# Minibinder design against a YhcG PDDEXK nuclease domain

The binder covers a largely hydrophobic set of strands on the target, a bacterial YhcG PDDEXK nuclease domain-containing protein, along with neighbouring loops that carry charged side chains. All structures and binding effects here are computed, not measured.

Target sequence: MDLLFFHRRLRCLVIVELKLGDFSYADAGQMHLYLNYARENWMYANENPPVGLILCNRKDEAIAHYALEGLPNKVMAAEYQMVLPDEKLLAAELERTRRTLEQRKLSGDDPNSINEHDPV

The starting minibinder has 69 residues, forming a helix, three strands and a tail loop. It is the first running best, and each candidate is built on the running best of the moment. Substitutions are always in the binder.

Starting sequence: SEEERLERFARKLERLLGHPVEVFLEEEEDGEEVRLYLVIIVRDSNGNIIQVLRIFIIAVPKSEAAENQ

Modelled complex:
């Protein structure tokens, strides 16, 4: 659970989890467990239901949508609507950055790095 | 506090992405509703914005929202 706060104006608990690895039904079930627990134990009568958001990789977006819609709290899901972020750009930027740094450490291209013999 | 938690989340994202990250909440009043968004801004080392995520969280009627503080 990466971000947890109570929003005073909207009077609801907000739970955000960042999932960068493979998304699974266990992740969706854990979020629903948190939301149910929060409703029964931390919610006062004049508060809105808790809202959960899972930030996941775009490759898992379809699975996340199915997992969240198929659970018994679907009626509550209209109030827990999960907006999956455009994480694809984040993942792509991370991968590009890693590869760039690795290539710079290897001094450029592979055959050419051997070829620099050669430049003196 | 909410600000401290958002700052902590931004630092986690920054460590993960290798870029400066800003995270904040945005409230939008539209008609009879108050909408809440999570905004994530990623910048390069020169301060240029390279990504913006505006993620809807919830909308509630103004009658159920607390007064602005």
């Amino acid at each position: 659970m990466d971000l947890l706060f109570f929003h005073r104006r909207l009077r609801c608990l907000v739970i955000v989890e960042l999932k960068l690895g493979d998304f699974s039904y266990a992740d969706a079930g854990q979020m629903h467990l948190y939301l149910n627990y929060a409703r029964e134990n931390w919610m006062y009568a004049n508060e809105n239901p808790p809202v959960g958001l899972i930030l996941c990789n775009r490759k898992d977006e379809a699975i996340a949508h199915y997992a969240l819609e198929g659970l018994p709290n679907k009626v509550m899901a209209a109030e827990y609507q999960m907006v999956l972020p455009d994480e694809k750009l984040l993942a792509a930027e991370l991968e590009r950055t890693r590869r760039t740094l690795e290539q710079r450490k290897l001094s450029g291209d592979d055959p050419n790095s051997i070829n620099e013999h050669d430049p003196v | 506090s909410e600000e401290e938690r958002l700052e902590r989340f931004a630092r986690k994202l920054e460590r993960l992405l290798g870029h400066p990250v800003e995270v904040f909440l945005e409230e939008e009043e539209d008609g009879e509703e108050v909408r809440l968004y999570l905004v994530i801004i990623v910048r390069d080392s020169n301060g240029n914005i390279i990504q913006v995520l505006r993620i809807f969280i919830i909308a509630v009627p103004k009658s159920e929202a607390a007064e602005n503080q």

## 1. F9K+I57N

Binder Phe9, on the helix, packs on target Asp2, Leu3 and Leu55, while Ile57, on the third strand, rests on target Val14 and Val51. Under F9K+I57N, predicted affinity drops sharply. No reliable pose emerges, probably because polar side chains now face hydrophobic surface.

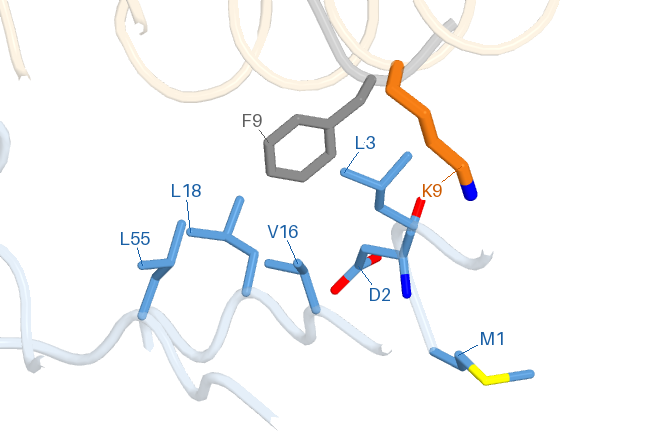
F9K overlaid on the earlier pose, with the old side chain gray, the new one orange and target residues, including Asp2, Leu3 and Leu55, blue. Dashes in these pictures mark polar contacts in a single prediction; some don't hold up in repeat predictions, and the text doesn't count them.

## 2. R5V+L17Y

On the helix, Arg5 hydrogen-bonds to the backbone of target Leu4, and Leu17 has no steady partner. Swap in R5V+L17Y and predicted binding ends up much like that of the running best, which stays. Val5 packs on target Leu3, while Tyr17 meets target Met82 and hydrogen-bonds to Tyr80. These gains may offset the lost backbone bond.

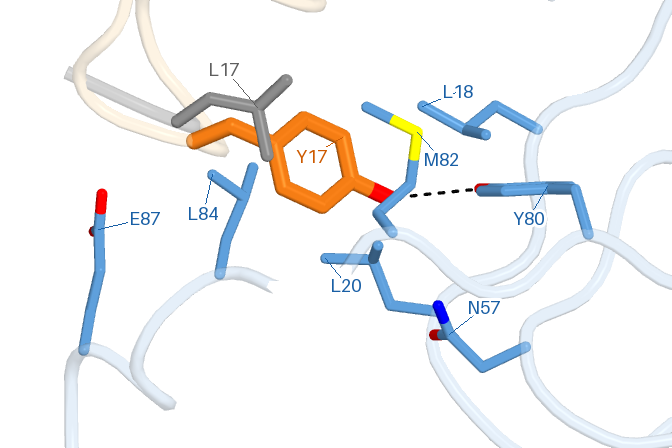
L17Y with target Leu20, Tyr80 and Met82.

## 3. L13V+L38E

Helix residue Leu13 packs on target Leu18, and Leu38, on the second strand, grazes target Leu3, Val16 and Leu53. The L13V+L38E variant is predicted to associate less readily than the running best. Both positions keep their partners, but valine favors helices less than leucine, and glutamate likely pays to bring its charge near hydrophobic groups.

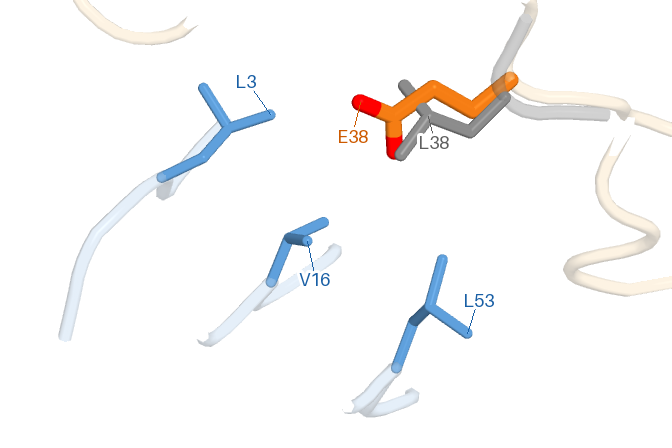
L38E with target Leu3, Val16 and Leu53.

## 4. H19Y+I55M

His19, in a binder loop, has no steady contact, and Ile55, on the third strand, packs on target Leu53. Under H19Y+I55M, predicted affinity goes down. Tyr19 finds no partner, Met55 additionally reaches target Leu55 and Ala78, and the pose shifts. The wider contact does not explain the loss, though methionine may brace a strand less well than isoleucine.

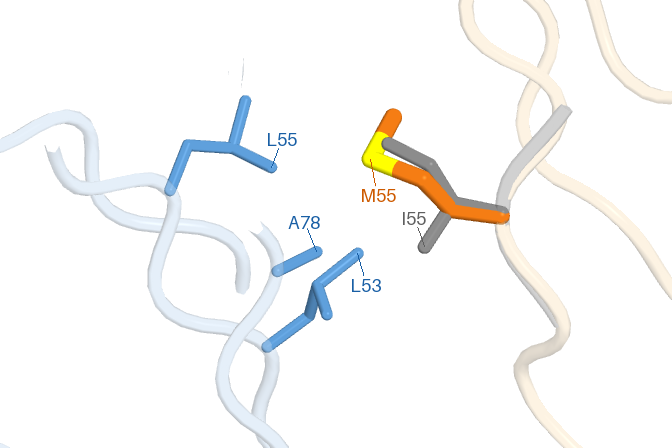
I55M with target Leu53, Leu55 and Ala78.

## 5. K12M+L16Y+Q51R

On the helix, Lys12 forms a salt bridge with target Asp2 and Leu16 packs on target Leu20. Gln51, on the third strand, brushes target Leu90. Swap in K12M+L16Y+Q51R and the binder is expected to match the running best, which is retained. Met12 and Tyr16 both reach target Leu18, and Arg51 pairs with target Glu79 while packing on Met82 and Pro85. Losing the Asp2 salt bridge may cancel these additions.

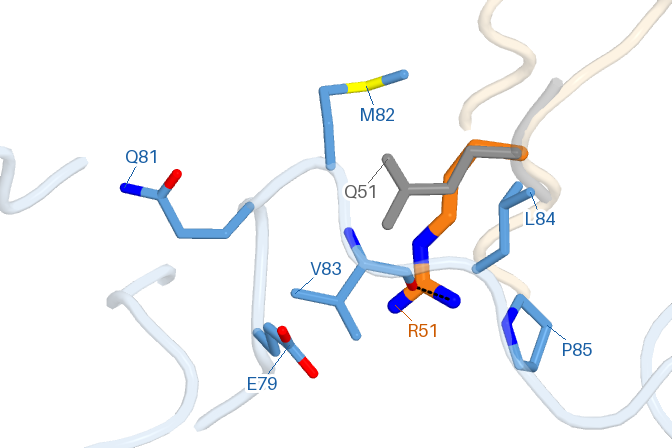
Q51R with target Glu79, Met82 and Pro85.

## 6. Q51R+A65V+A66L

Binder Gln51 only skims target Leu90. In the tail, Ala65 and Ala66 lie against target Arg9, with Ala66 bonded to it backbone to backbone. The Q51R+A65V+A66L variant is predicted to associate more readily and becomes the running best.

Arg51 now hydrogen-bonds to the backbone of target Gln81 and Val83. Val65 stays on target Arg9, and Leu66 keeps the backbone bond while packing on target Arg11. Larger aliphatic groups plausibly suit the arginines' hydrocarbon stems, although no substitution can be credited alone.

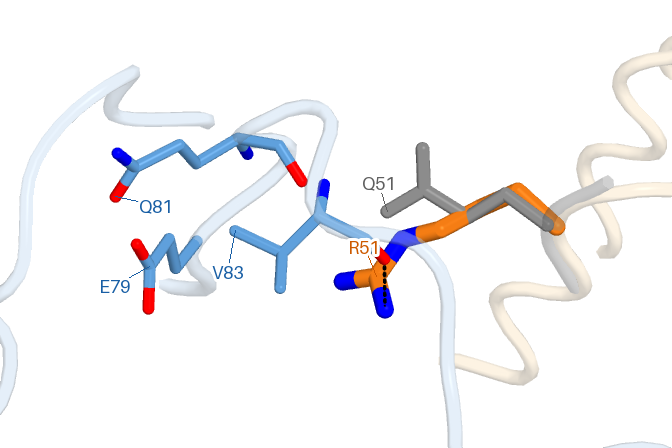
Q51R with target Glu79, Gln81 and Val83.

## 7. F24Q+I58T

Phe24, on the first strand, packs on target Thr100, Leu101 and Arg104, while Ile58, on the third, touches target Cys12, Asn48 and Val51. Under F24Q+I58T, predicted affinity goes up, and both substitutions carry forward.

The pose shifts and Gln24 has no steady contact. Thr58 stays on target Val51 and hydrogen-bonds to Lys74, while binder Glu29 regains a salt bridge with target Arg9. Threonine may suit this partly polar spot because it keeps a branched shape and adds a hydroxyl.

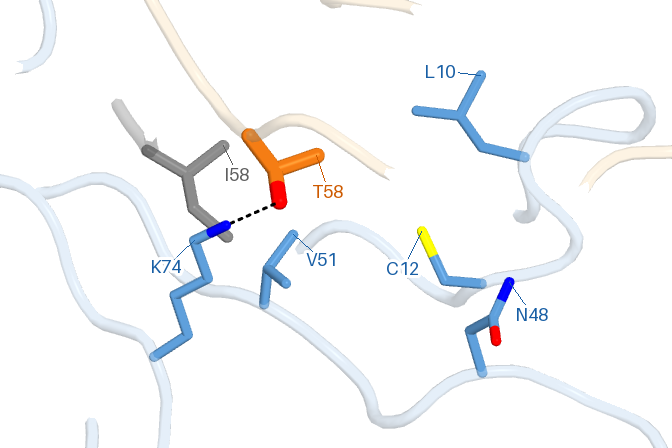
I58T with target Cys12, Asn48, Val51 and Lys74.

## 8. L6Y+R51Y

Helix residue Leu6 packs on target Leu3, and binder Arg51 now lies on target Met82. Swap in L6Y+R51Y and the result is a weaker predicted binder. Tyr6 adds target Phe5, and Tyr51 moves to target Pro85. The rings may fit less comfortably than the flexible chains they replace, but the contacts give no clear cause.

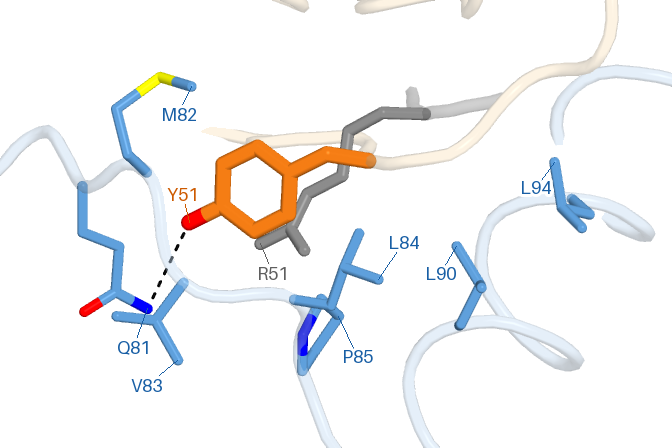
R51Y with target Met82, Val83 and Pro85.

## 9. F56V+T58W

On the third strand, Phe56 packs on target Met76, and Thr58 engages target Val51 and Lys74. The F56V+T58W variant is predicted to associate far less readily than the running best. It has no dependable pose. Valine may leave a gap at Met76, and tryptophan may be too bulky for threonine's place.

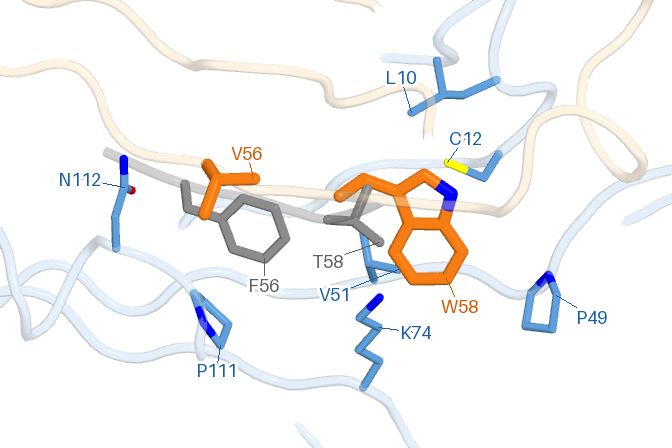
T58W and F56V overlaid on the earlier pose, with target Cys12, Val51 and Lys74.

## 10. I49V+L53N

Ile49, in a binder loop, has no steady partner, and Leu53, on the third strand, packs on target Tyr80. Under I49V+L53N, predicted affinity rises, making this the running best.

Val49 stays clear of the target, and Asn53 remains on Tyr80. Binder Ile40 joins it there and His19 reaches target Leu84, while binder Phe9 and Leu16 give up some packing. The benefit may come from this resettling, since neither substituted position gains a partner.

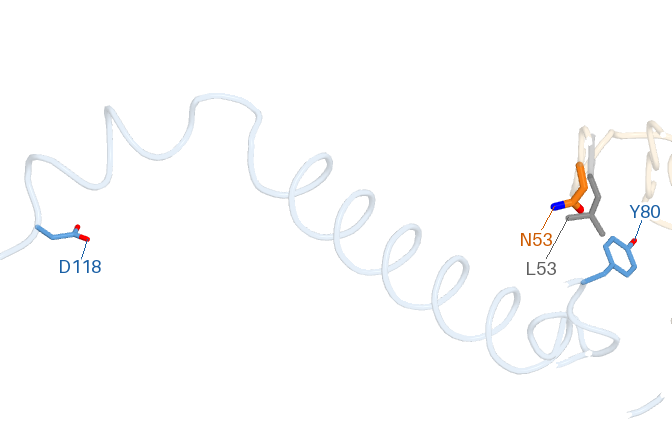
L53N with target Tyr80 and Asp118.

## 11. E2F+L66Q+N68W

Helix residue Glu2 packs on target Phe5. In the tail, Leu66 lies on target Arg9 and Arg11, and Asn68 has no steady contact. Swap in E2F+L66Q+N68W and predicted binding weakens. Phe2 and Gln66 keep the same partners, and Trp68 only grazes target Arg9. Binder His19, Ile40 and Asn53 lose their packing on target Leu84 and Tyr80, so the cost may be indirect.

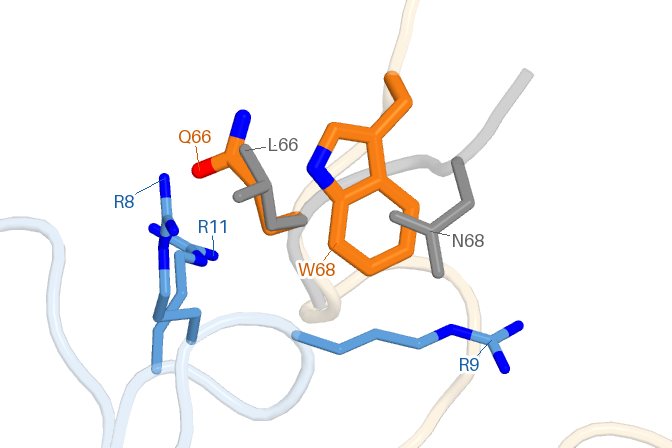
L66Q and N68W with target Arg8, Arg9 and Arg11.

## 12. V34D+L66W

Val34, on the second strand, packs on target Arg9 and Leu10, and binder Leu66 on target Arg9 and Arg11. The V34D+L66W variant is predicted to associate less readily. Asp34 forms a salt bridge with Arg9 but leaves Leu10, while Trp66 keeps the backbone bond but packs only on Arg11. An exposed charge pair probably cannot repay the lost packing.

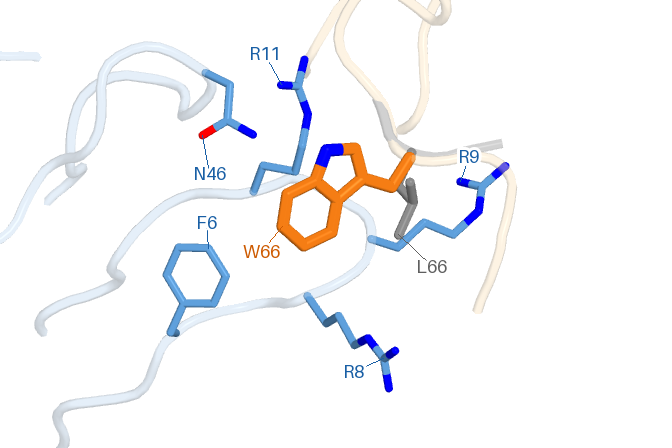
L66W with target Arg8, Arg9 and Arg11.

## 13. L17F+E64Q

Helix residue Leu17 now packs on target Met82, and tail residue Glu64 makes backbone hydrogen bonds with target Arg11 and Asn48. Under L17F+E64Q, predicted affinity falls. Phe17 adds target Tyr80 and Gln64 keeps those bonds, but binder His19 leaves target Leu84. Removing a negative charge near the target's arginines may also contribute.

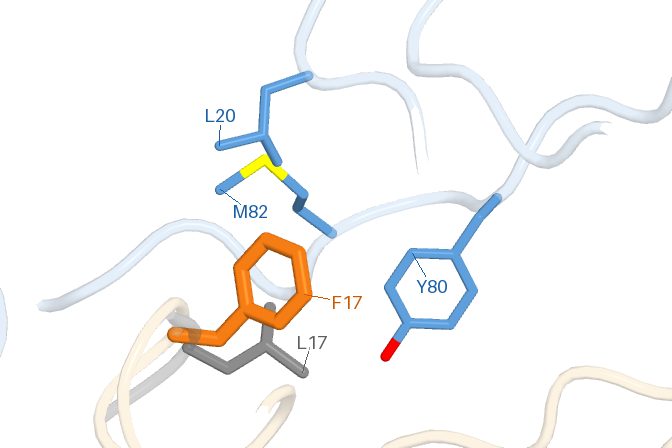
L17F with target Leu20, Tyr80 and Met82.

## 14. F9M+L25D

Binder Phe9 packs on target Asp2 and Leu3, and Leu25, on the first strand, on target Phe5. Swap in F9M+L25D and the binder ends up weaker in the predictions. Met9 touches target Leu3 and Val16, while Asp25 trades Phe5 for a hydrogen bond to target His7. That bond is probably a poor substitute for hydrophobic cover, and methionine lacks the ring's rigid face.

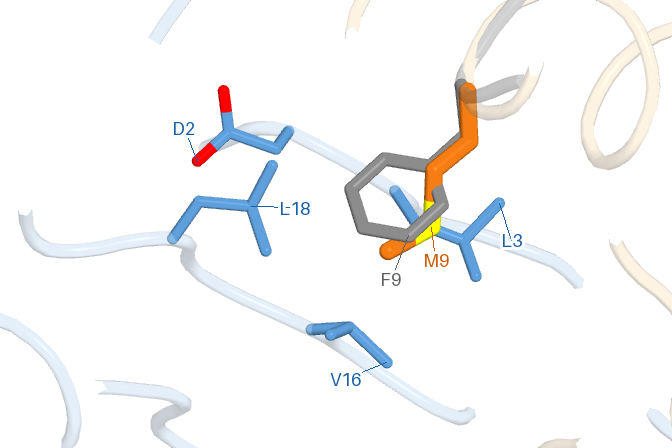
F9M with target Asp2, Leu3, Val16 and Leu18.

## 15. K12G+E64G+V65F

Binder Lys12 pairs with target Asp2, Glu64 bonds through its backbone to target Arg11 and Asn48, and Val65 packs on target Arg9. The K12G+E64G+V65F variant is predicted to associate less readily. Phe65 adds target Leu10, but the Asp2 salt bridge disappears, along with the backbone bonds from binder positions 64 and 66. Glycine likely loosens both helix and tail.

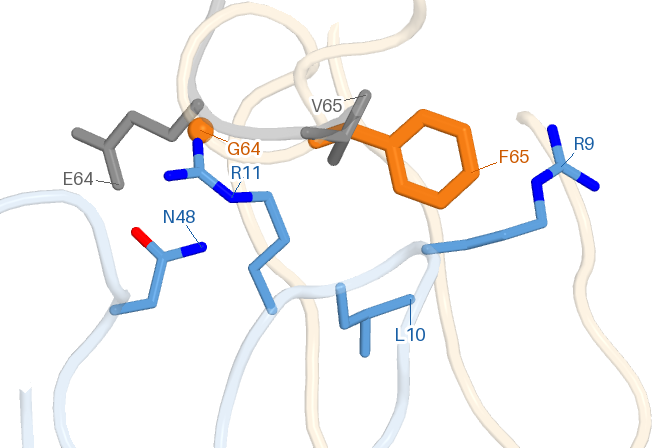
V65F and E64G with target Arg9, Leu10, Arg11 and Asn48.

## 16. E29K+I40L+V65N

Glu29, on the first strand, forms a salt bridge with target Arg9, against which binder Val65 also packs. Ile40, on the second strand, touches target Tyr80. Under E29K+I40L+V65N, predicted affinity plunges. No convincing pose remains. Lysine would repel Arg9, making it the likeliest culprit, though its effect is not isolated.

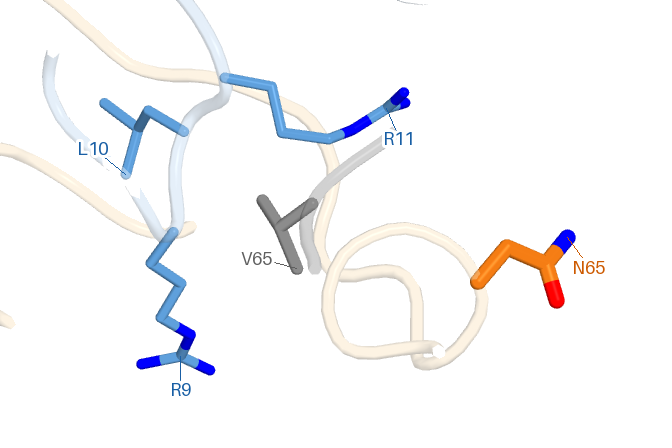
V65N overlaid on the earlier pose, with target Arg9, Leu10 and Arg11.

## 17. L6V+F9E+L36Y

Binder Leu6 and Phe9 cover target Leu3, with Phe9 also touching target Asp2. Leu36, on the second strand, packs on target His7 and Leu10. Swap in L6V+F9E+L36Y and the result is a far weaker predicted binder. The model cannot place it with confidence. Glu9 would bring like charge to target Asp2 and, with the shorter Val6, probably uncover Leu3.

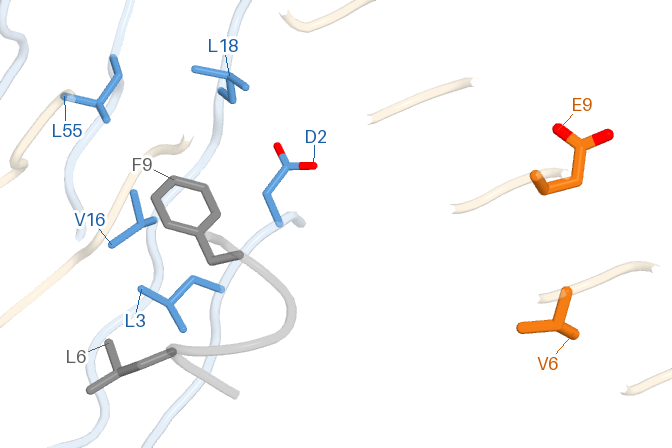
F9E and L6V overlaid on the earlier pose, with target Asp2, Leu3 and Val16.

## 18. K12Y+V34W+T58E

Binder Lys12 pairs with target Asp2, Val34 packs on target Arg9 and Leu10, and Thr58 rests on target Val51. The K12Y+V34W+T58E variant is predicted to associate far less readily.

Tyr12 reaches target Leu18 but gives up the salt bridge, Trp34 leaves Leu10, and Glu58 exchanges Val51 for a salt bridge with target Lys74. Binder Glu29 loses its pairing with target Arg9, and Ala59 and Glu64 lose backbone bonds to target Lys74 and Arg11. The larger side chains may be disturbing a close fit.

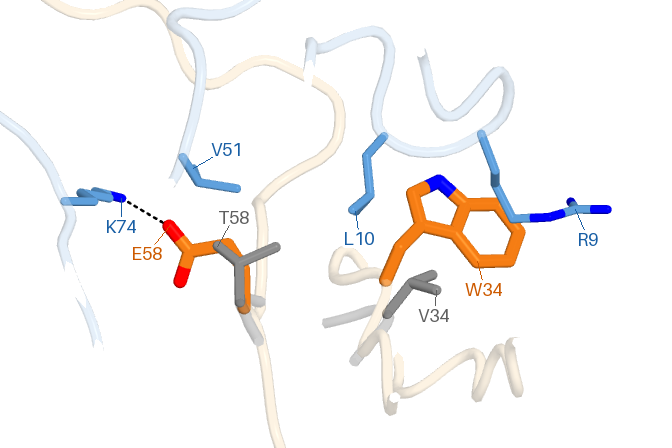
T58E and V34W with target Arg9, Leu10, Val51 and Lys74.

## What the target wants from a binder

The overall best is candidate 10, carrying F24Q+I49V+Q51R+L53N+I58T+A65V+A66L. It has a confidently modelled interface and is predicted to bind far better than the starting design.

Final sequence: SEEERLERFARKLERLLGHPVEVQLEEEEDGEEVRLYLVIIVRDSNGNVIRVNRIFITAVPKSEVLENQ

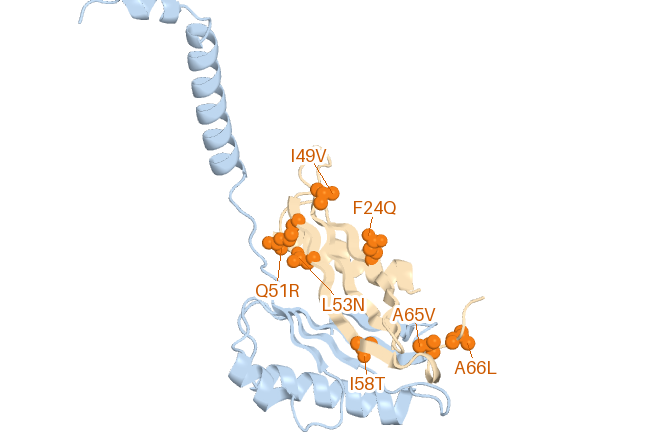
The final complex, with the target pale blue, the binder pale orange and side chains that differ from the start as orange spheres.

The predictions favor hydrophobic cover for the target's strands: binder Leu6 and Phe9 on target Leu3, Leu13 on Leu18, Leu25 on Phe5, and Ile55, Phe56 and Ile57 on Leu53, Met76 and Val14, respectively. Binder position 58 appears to suit a small, branched side chain against target Val51.

Around that core, they favor complementary charge, with binder Lys12 at target Asp2 and binder Glu27 and Glu29 at target Arg9. Aliphatic side chains at binder positions 34, 36, 65 and 66 fit the target's Arg9 to Arg11 stretch, where the tail also makes backbone bonds. Binder Arg51 reaches the backbone of target Gln81 and Val83, and Ile40 and Asn53 sit on target Tyr80.

Because substitutions come in groups, these preferences remain inferences. The predictions disfavor charge at binder positions 9, 25, 34 and 38, like charges facing target Asp2 or Arg9, glycine in the helix or tail, and large side chains at binder positions 34 and 58. A new salt bridge or hydrogen bond seldom appears worth the hydrophobic packing it displaces.